The target is a restriction endonuclease type II-like domain-containing protein from Trueperella.

Target sequence: MWNGVISRAELQQAGLNGHRIAELKASGKLVHVSRGWYAQRDANPMVALAAAGHAQLGCLSACERHGLWVPSEPEPRIHLVVNNSDSISRIANRLHDATKGQVRPIVHRGVVSKNELVADVCRAVEHVARFHSVEQALIVIESALNLGKMSVPEVEHLLEMIPKSRARYLWNFQPNSQSGSETRVAHFLRNRGFTVVQQFSPVPNWYTDMKVGSSWIIECDSVAHHGSPDDFARDRQRDLLLAEMGYEVTRLSYRQIWDDWASTRRALIRIANRRRYRKEPEFSWREI

Starting binder: GDGRTPAEERLYHAFMHYITIKFYYDAALKRIRDLRGGTDTDAELERLLALTPDDDLGVTITVNAPLLSDDDKAIVRDFLRRARGVREAFEAAA

This is the structural model for those sequences.
């Protein structure tokens, strides 16, 4: 992963002496961002902002940098972590000066390496588990498992190392979630006492996002289909087959799950209160 | 007294302005991808942006970048409308 930001120590380890570094600065091939940090013009903006603040990229920003699921935010923030001896106000002032107040940080205290601008994936997930909501922590944990960036034993170890008041809500993480949207919906329904089977297969080699109870299938913005005639026809055939078997399908968009979540939660509960999810499917795929 | 010459100080400020714009540009692209079902190529993203109404872009920028000046919001909007050309200019910038 190319960040476009490098420390003075790393430049020296690559064989560049102070004279050569000064030449690269003077020519504009390197931008001196802060004490000990230099950037190329194509630097990643989150990493460059972390360097400008002289802090480590952490929490949700580091999770995003590692390619984990992080839902978009209405007002994007830059998430930074600093050690206990650092002044949070000084870091915020550095970013204010560097961005003319146009980017606001969220800063947490934690253990950091002074020579790393980006928390590694395990540390970033730990930051979220410690400092952010249970839902957001589950999303980044399940993303790390899905993408193979953490193993189940590594997640279990992480949960053993954070306060029990935080960890007790995270032990119900699921290793097979396929999106943050799926995690949000499944977590909500489990907290309401529903039995949820994620990645349910009503027909071999065909997976739905989740089954709730016996017969209620929920599909989250399952994505990649651009409404091509073949994709649309296949979805219609699948819907008909599920209905024939006795399943009811609810399809939720990204906007319904994220922007309109309060309304969507109410709708899901109203559907569930009709108790049709308790009815067993009448036929298996073999009988049809 | 942090070790930048006057010329290097000007470059730093231009760079940080560019970084600020790019930060919000990347955030806007991510939100558009999320709302439209996860576009996975530059060509599909450019097509999606071309089909997105100007009002929707205006709302996206207003909500996502409330602290940007009006001029900087206009720069982000221009970049989103010229996504391929702007990305090529970003990548080709010396």
């Amino acid at each position: 992963m190319w960040n476009g930001v490098i420390s003075r120590a790393e430049l020296q380890q690559a064989g560049l002496n102070g004279h050569r570094i000064a030449e690269l600065k003077a020519s504009g091939k390197l931008v001196h961002v802060s004490r000990g940090w230099y950037a190329q013009r194509d630097a990643n903006p989150m990493v460059a902002l972390a360097a400008a603040g002289h802090a480590q990229l952490g929490c949700l920003s580091a999770c995003e940098r590692h390619g984990l699921w992080v839902p978009s935010e209405p007002e994007p923030r830059i998430h930074l972590v600093v050690n206990n001896s650092d002044s949070i106000s000084r870091i915020a002032n550095r970013l204010h000066d560097a961005t003319k107040g146009q980017v606001r940080p969220i800063v947490h205290r934690g253990v950091v390496s002074k020579n790393e601008l980006v928390a590694d994936v395990c540390r970033a997930v730990e930051h979220v588990a410690r400092f952010h909501s249970v839902e957001q922590a589950l999303i980044v944990i399940e993303s790390a498992l899905n993408l193979g960036k953490m193993s189940v034993p590594e997640v279990e170890h992480l949960l053993e190392m954070i306060p029990k008041s935080r960890a007790r809500y995270l032990w119900n993480f699921q290793p097979n979630s396929q999106s943050g949207s799926e995690t949000r919906v499944a977590h909500f329904l489990r907290n309401r006492g529903f039995t949820v089977v994620q990645q349910f297969s009503p027909v071999p080699n065909w997976y739905t996002d989740m089954k709730v109870g016996s017969s209620w299938i929920i599909e989250c913005d399952s994505v990649a289909h651009h409404g091509s005639p073949d994709d649309f026809a296949r979805d219609r055939q699948r819907d008909l087959l599920l209905a024939e078997m006795g399943y009811e399908v609810t399809r939720l968009s990204y906007r319904q799950i994220w922007d309109d979540w309060a309304s969507t939660r109410r709708a899901l509960i109203r559907i569930a209160n009709r108790r049709r999810y308790r009815k067993e499917p009448e036929f298996s795929w073999r009988e049809i | 007294g942090d070790g930048r010459t006057p010329a290097e100080e000007r470059l730093y400020h231009a760079f940080m302005h560019y970084i600020t714009i790019k930060f919000y540009y990347d955030a806007a692209l991510k939100r558009i991808r999320d709302l439209r079902g996860g576009t996975d190529t530059d060509a599909e993203l450019e097509r999606l942006l071309a089909l997105t109404p100007d009002d929707d872009l205006g709302v996206t920028i207003t909500v996502n970048a409330p602290l940007l000046s009006d001029d900087d919001k206009a720069i982000v909007r221009d970049f989103l409308r010229r996504a391929r050309g702007v990305r090529e200019a970003f990548e080709a910038a010396a």

None of these binders was made or tested, so every structure and binding effect here is a prediction.

The first mutant, R82Y/A94E, was predicted to engage the target better than the starting design. Ala94, in the binder's tail, had only grazed the target's Arg41, whereas glutamate packed against it and formed a salt bridge. That charge pairing is the likelier explanation, since position 82 made no lasting contact either way, but the mutations were not tried separately. This mutant became the baseline.

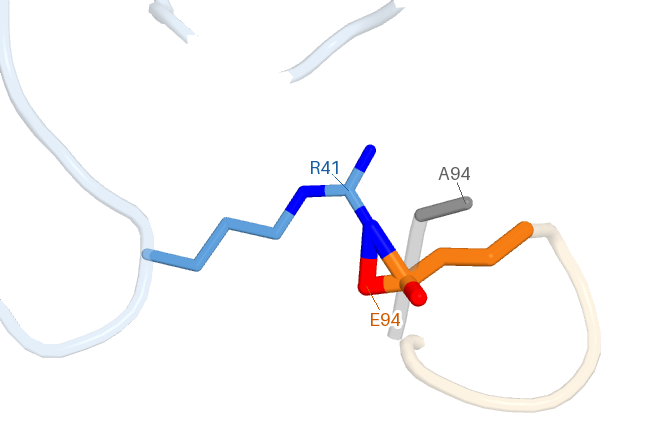
A94E beside the target's Arg41, with the old binder laid onto the new pose, the old side chain gray, the new one orange and target residues blue. Each close-up shows one of several predicted models, with close polar atoms joined by dashes; only those that persist from model to model count as bonds in the text.

E8M/K30E came out as probably a far worse binder, and the model could not place it reliably. Both positions lie on the binder's first helix, where Glu8 had paired with the target's Lys25 and Lys30 had rested against its Glu64. Removing one charge and reversing another beside an acidic residue could each have hurt.

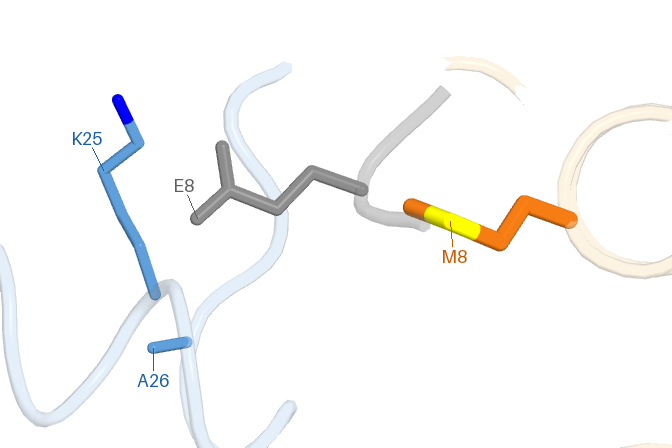
E8M near the target's Lys25 and Ala26, with the mutant laid onto the earlier design's pose.

Per the model, F15Y/I19T/F90R impaired recognition of the target. Tyr15 gained a hydrogen bond to the backbone of the target's Gln40, but both it and the smaller Thr19 lost touch with the target's Ala48. Arg90, on the third helix, gave up phenylalanine's packing against the target's Arg41. Together, the results suggest that polar groups were poor substitutes for this hydrophobic packing.

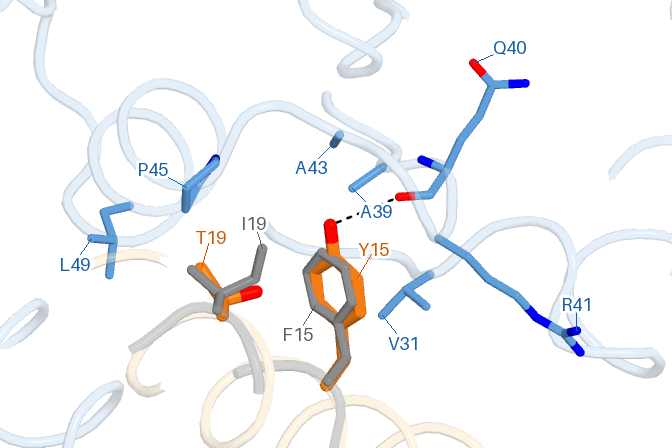
F15Y and I19T among the target's Val31, Ala39, Gln40, Arg41, Pro45 and Leu49.

K30W/F90Y also made for a worse binder in the prediction. Tryptophan leaned on the target's Ser72, abandoning lysine's contact with Glu64 and its hydrogen bond to the Val70 backbone. Tyr90 still packed against the target's Arg41, which points toward the lost lysine as the main cost.

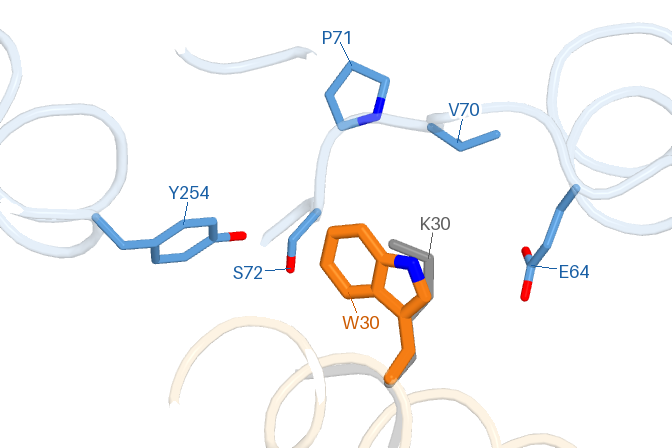
K30W near the target's Glu64, Val70 and Ser72.

Following I19A/Y24H, the target was expected to be bound less well than by the baseline. Alanine still reached the target's Pro45, but was too short for Ala48 and Leu49. His24, also on the first helix, kept tyrosine's hydrogen bond to the backbone of the target's Gln102 while shedding its packing against Pro76, Gln102 and Val103. Either loss could have mattered.

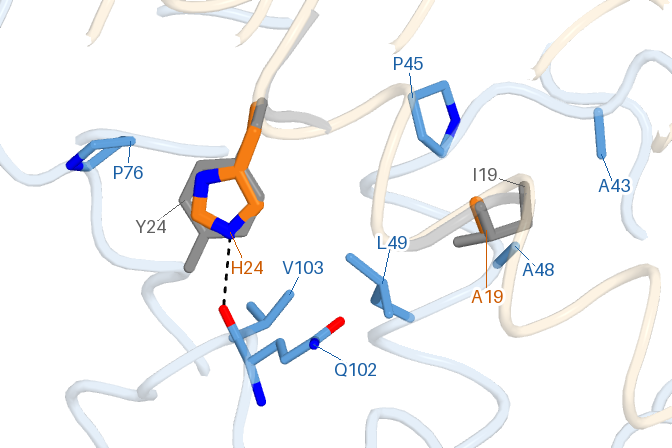
I19A and Y24H with the target's Pro45, Ala48, Leu49, Pro76, Gln102 and Val103.

The model suggested that Y12V/A27E/E94A may well bind less tightly than the baseline. On the first helix, Tyr12 had covered the target's Val31 and Val33, while valine reached only Val31. Glu27 brought a negative charge close to the target's Glu64, and Ala94 gave up the salt bridge to its Arg41. All three were plausible liabilities.

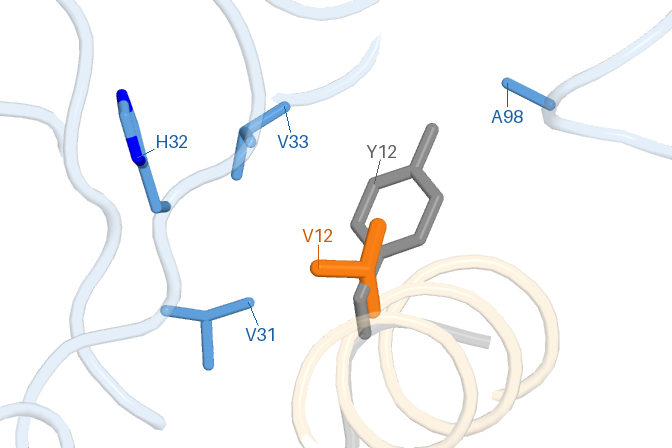
Y12V beside the target's Val31, His32 and Val33.

With Y12F/Y24H/P53V, predicted engagement was far better than the baseline's. Phe12 covered the same two target valines without a hydroxyl, which may suit that greasy strand. His24 again kept only its bond to the target's Gln102 backbone, and Val53, on a binder strand, made no steady contact. Elsewhere, the binder's Leu57 settled against the target's Arg41, and its Asp71 paired with the target's Arg255.

These contacts do not show which mutation deserved the credit. Since His24 was at least tolerated here, though, I19A looks the likelier culprit in their earlier pairing. This mutant became the new baseline.

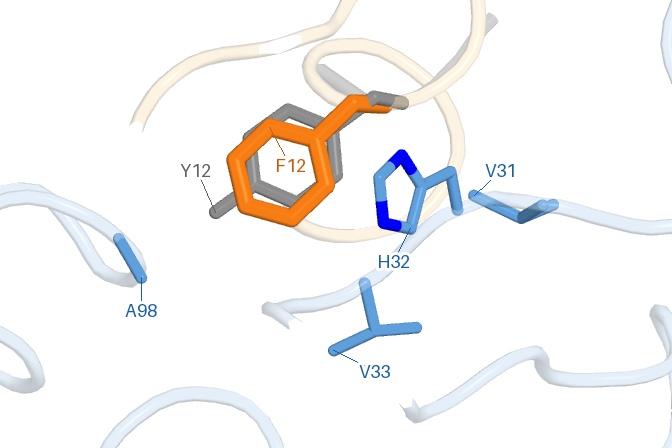
Y12F beside the target's Val31, His32 and Val33.

F12G/F15Y/G85A was judged a far worse binder by the model. With no side chain, Gly12 hardly reached the target's Val31 and left Val33 altogether. Tyr15 once more traded the target's Ala48 for a hydrogen bond to Gln40, while position 85 on the third helix lost only a glancing contact. Stripping the ring from position 12 was probably costly, as the valine mutant had also suggested.

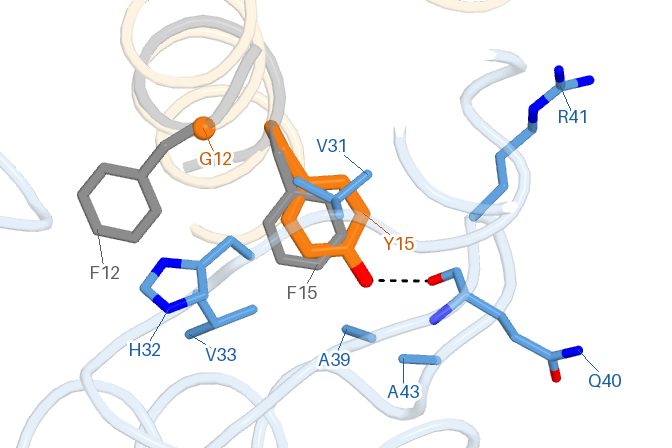
F12G and F15Y with the target's Val31, Val33, Ala39, Gln40 and Arg41.

According to the model, D26A/L35I severely impaired recognition. On the first helix, Asp26 had only brushed the target's Pro45, and Ile35 packed against its Tyr254 as leucine had. The contacts do not explain so large a drop.

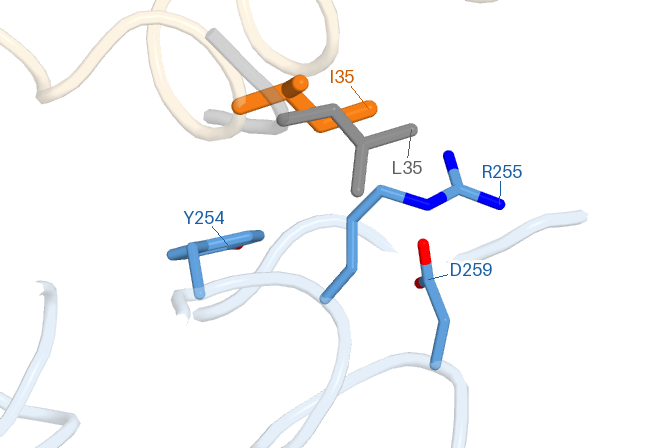
L35I near the target's Tyr254, Arg255 and Asp259.

E8D/F23Y left predicted binding about unchanged, and the baseline stayed. The shorter Asp8 preserved the salt bridge with the target's Lys25. Tyr23, midway along the first helix, stayed against the target's Met46, Leu49, Ile78 and Val103, exchanging contacts with Pro76 and Arg77 for a hydrogen bond to the Ile78 backbone. Keeping the charge at one site and the ring at the other was apparently enough.

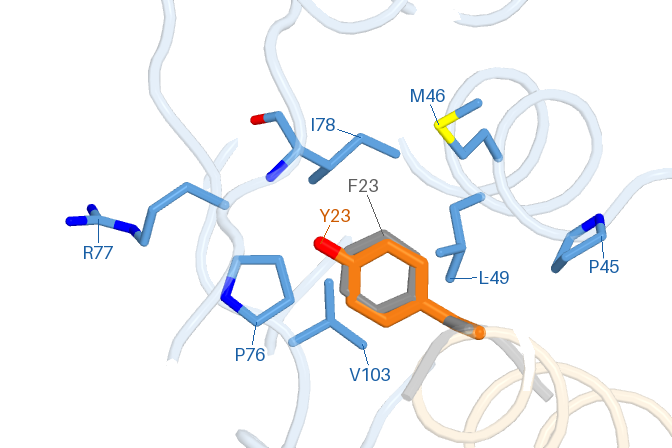
F23Y among the target's Met46, Leu49, Pro76, Arg77, Ile78 and Val103.

After G3N/R31Q, the target was expected to be bound far less well. Position 3, in the binder's opening loop, lost only a faint contact with the target's His32. Arg31, late in the first helix, had packed on the target's Ser72 and formed a salt bridge with Asp259. Neutral glutamine scarcely touched Ser72 and lost the bridge, which seems the more serious change.

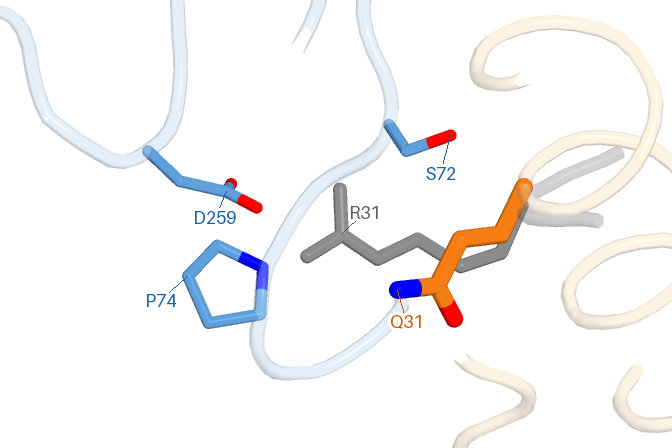
R31Q near the target's Ser72, Pro74 and Asp259.

The computed outlook for H24Y/D40P was much weaker binding than the baseline's. Restoring tyrosine recovered packing on the target's Pro76 and kept the Gln102 hydrogen bond, yet the binder's Asp71 lost its pairing with the target's Arg255. Position 40 lies in a binder loop with no steady target contact, where proline might have distorted the backbone. The two effects could not be separated.

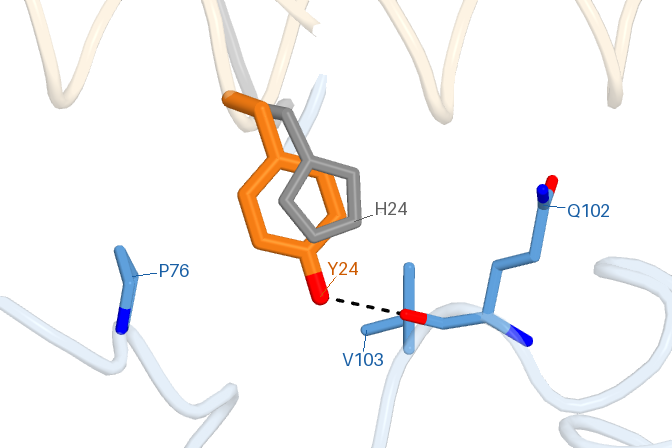
H24Y beside the target's Pro76, Gln102 and Val103.

For G3D/L35K, modelled engagement was comparable to the baseline, which was retained. Asp3 made no lasting contact. Lys35 kept the packing against the target's Tyr254 and formed a salt bridge with Asp259, while the binder's Arg31 lost its own bridge and Asp34 lost a hydrogen bond to Tyr254. One positive charge seems to have stood in for another.

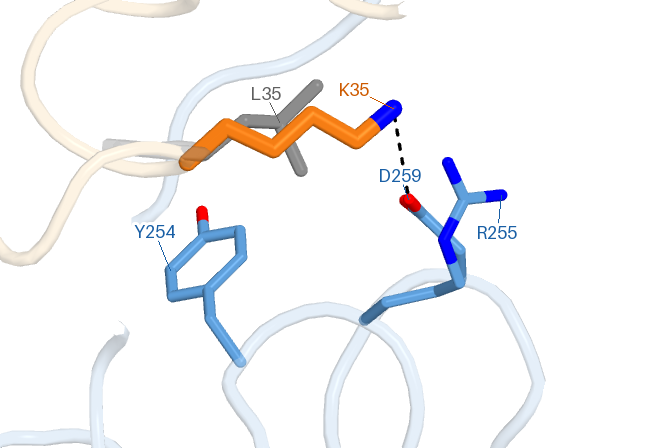
L35K near the target's Tyr254, Arg255 and Asp259.

G1Q/F23A/R31Y registered as probably a far worse binder. Gln1 merely skimmed the target's Arg35. Ala23 touched the target's Pro45 and Pro76 but vacated the hydrophobic patch formed by Met46, Leu49, Ile78 and Val103. Tyr31 offered the target's Asp259 a hydrogen bond in place of a salt bridge. The missing ring and the missing charge probably both contributed.

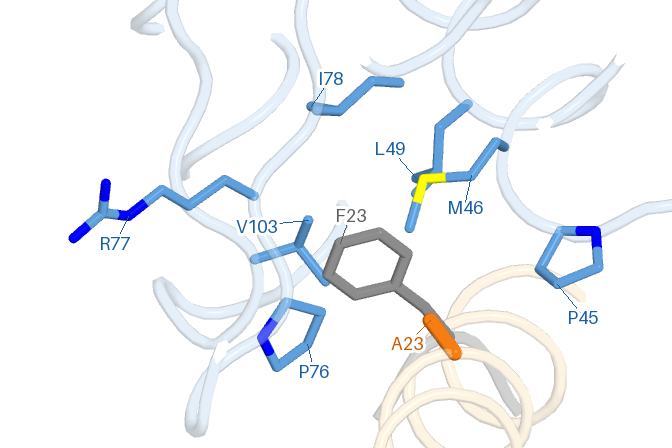
F23A among the target's Pro45, Met46, Leu49, Pro76, Ile78 and Val103.

The best design overall carried Y12F/Y24H/P53V/R82Y/A94E. It was predicted to bind far better than the starting design, with a confidently modelled interface.

Final binder: GDGRTPAEERLFHAFMHYITIKFHYDAALKRIRDLRGGTDTDAELERLLALTVDDDLGVTITVNAPLLSDDDKAIVRDFLRYARGVREAFEAAE

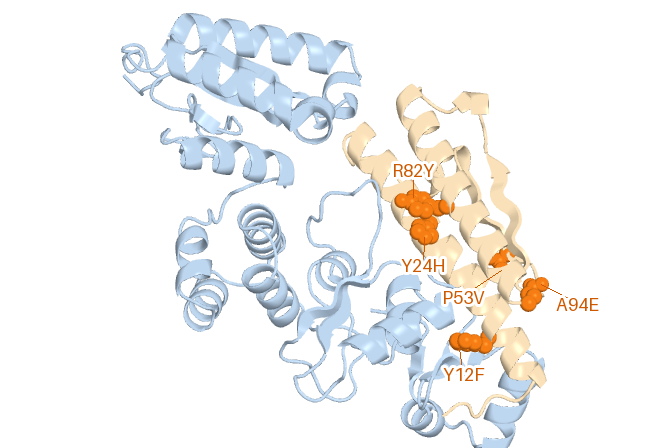
The whole final complex, with the target pale blue, the binder pale orange and side chains that differ from the start shown as orange spheres.

For this target, the predictions favor a first helix with a hydrophobic center and charged flanks, though every mutant combined changes, so individual preferences remain inferences. The center wants Phe12 and Phe15 over the target's Val31 and Val33, Ile19 against Pro45, Ala48 and Leu49, and phenylalanine or tyrosine at binder position 23 against Met46, Leu49, Ile78 and Val103. Beside them, the binder's His24 bonds to the target's Gln102 backbone.

On the flanks, the predictions favor an acid at binder position 8 for the target's Lys25, lysine at 30 near its Glu64 and Val70, and a positive charge at 31 or 35 for its Asp259. Glu94 may help near the target's Arg41, although that salt bridge did not persist in the final model. The changes to avoid are shrinking the hydrophobic anchors, adding polar groups at 15 or 19, placing acids near the target's Glu64, and leaving its Lys25 or Asp259 without a charged partner.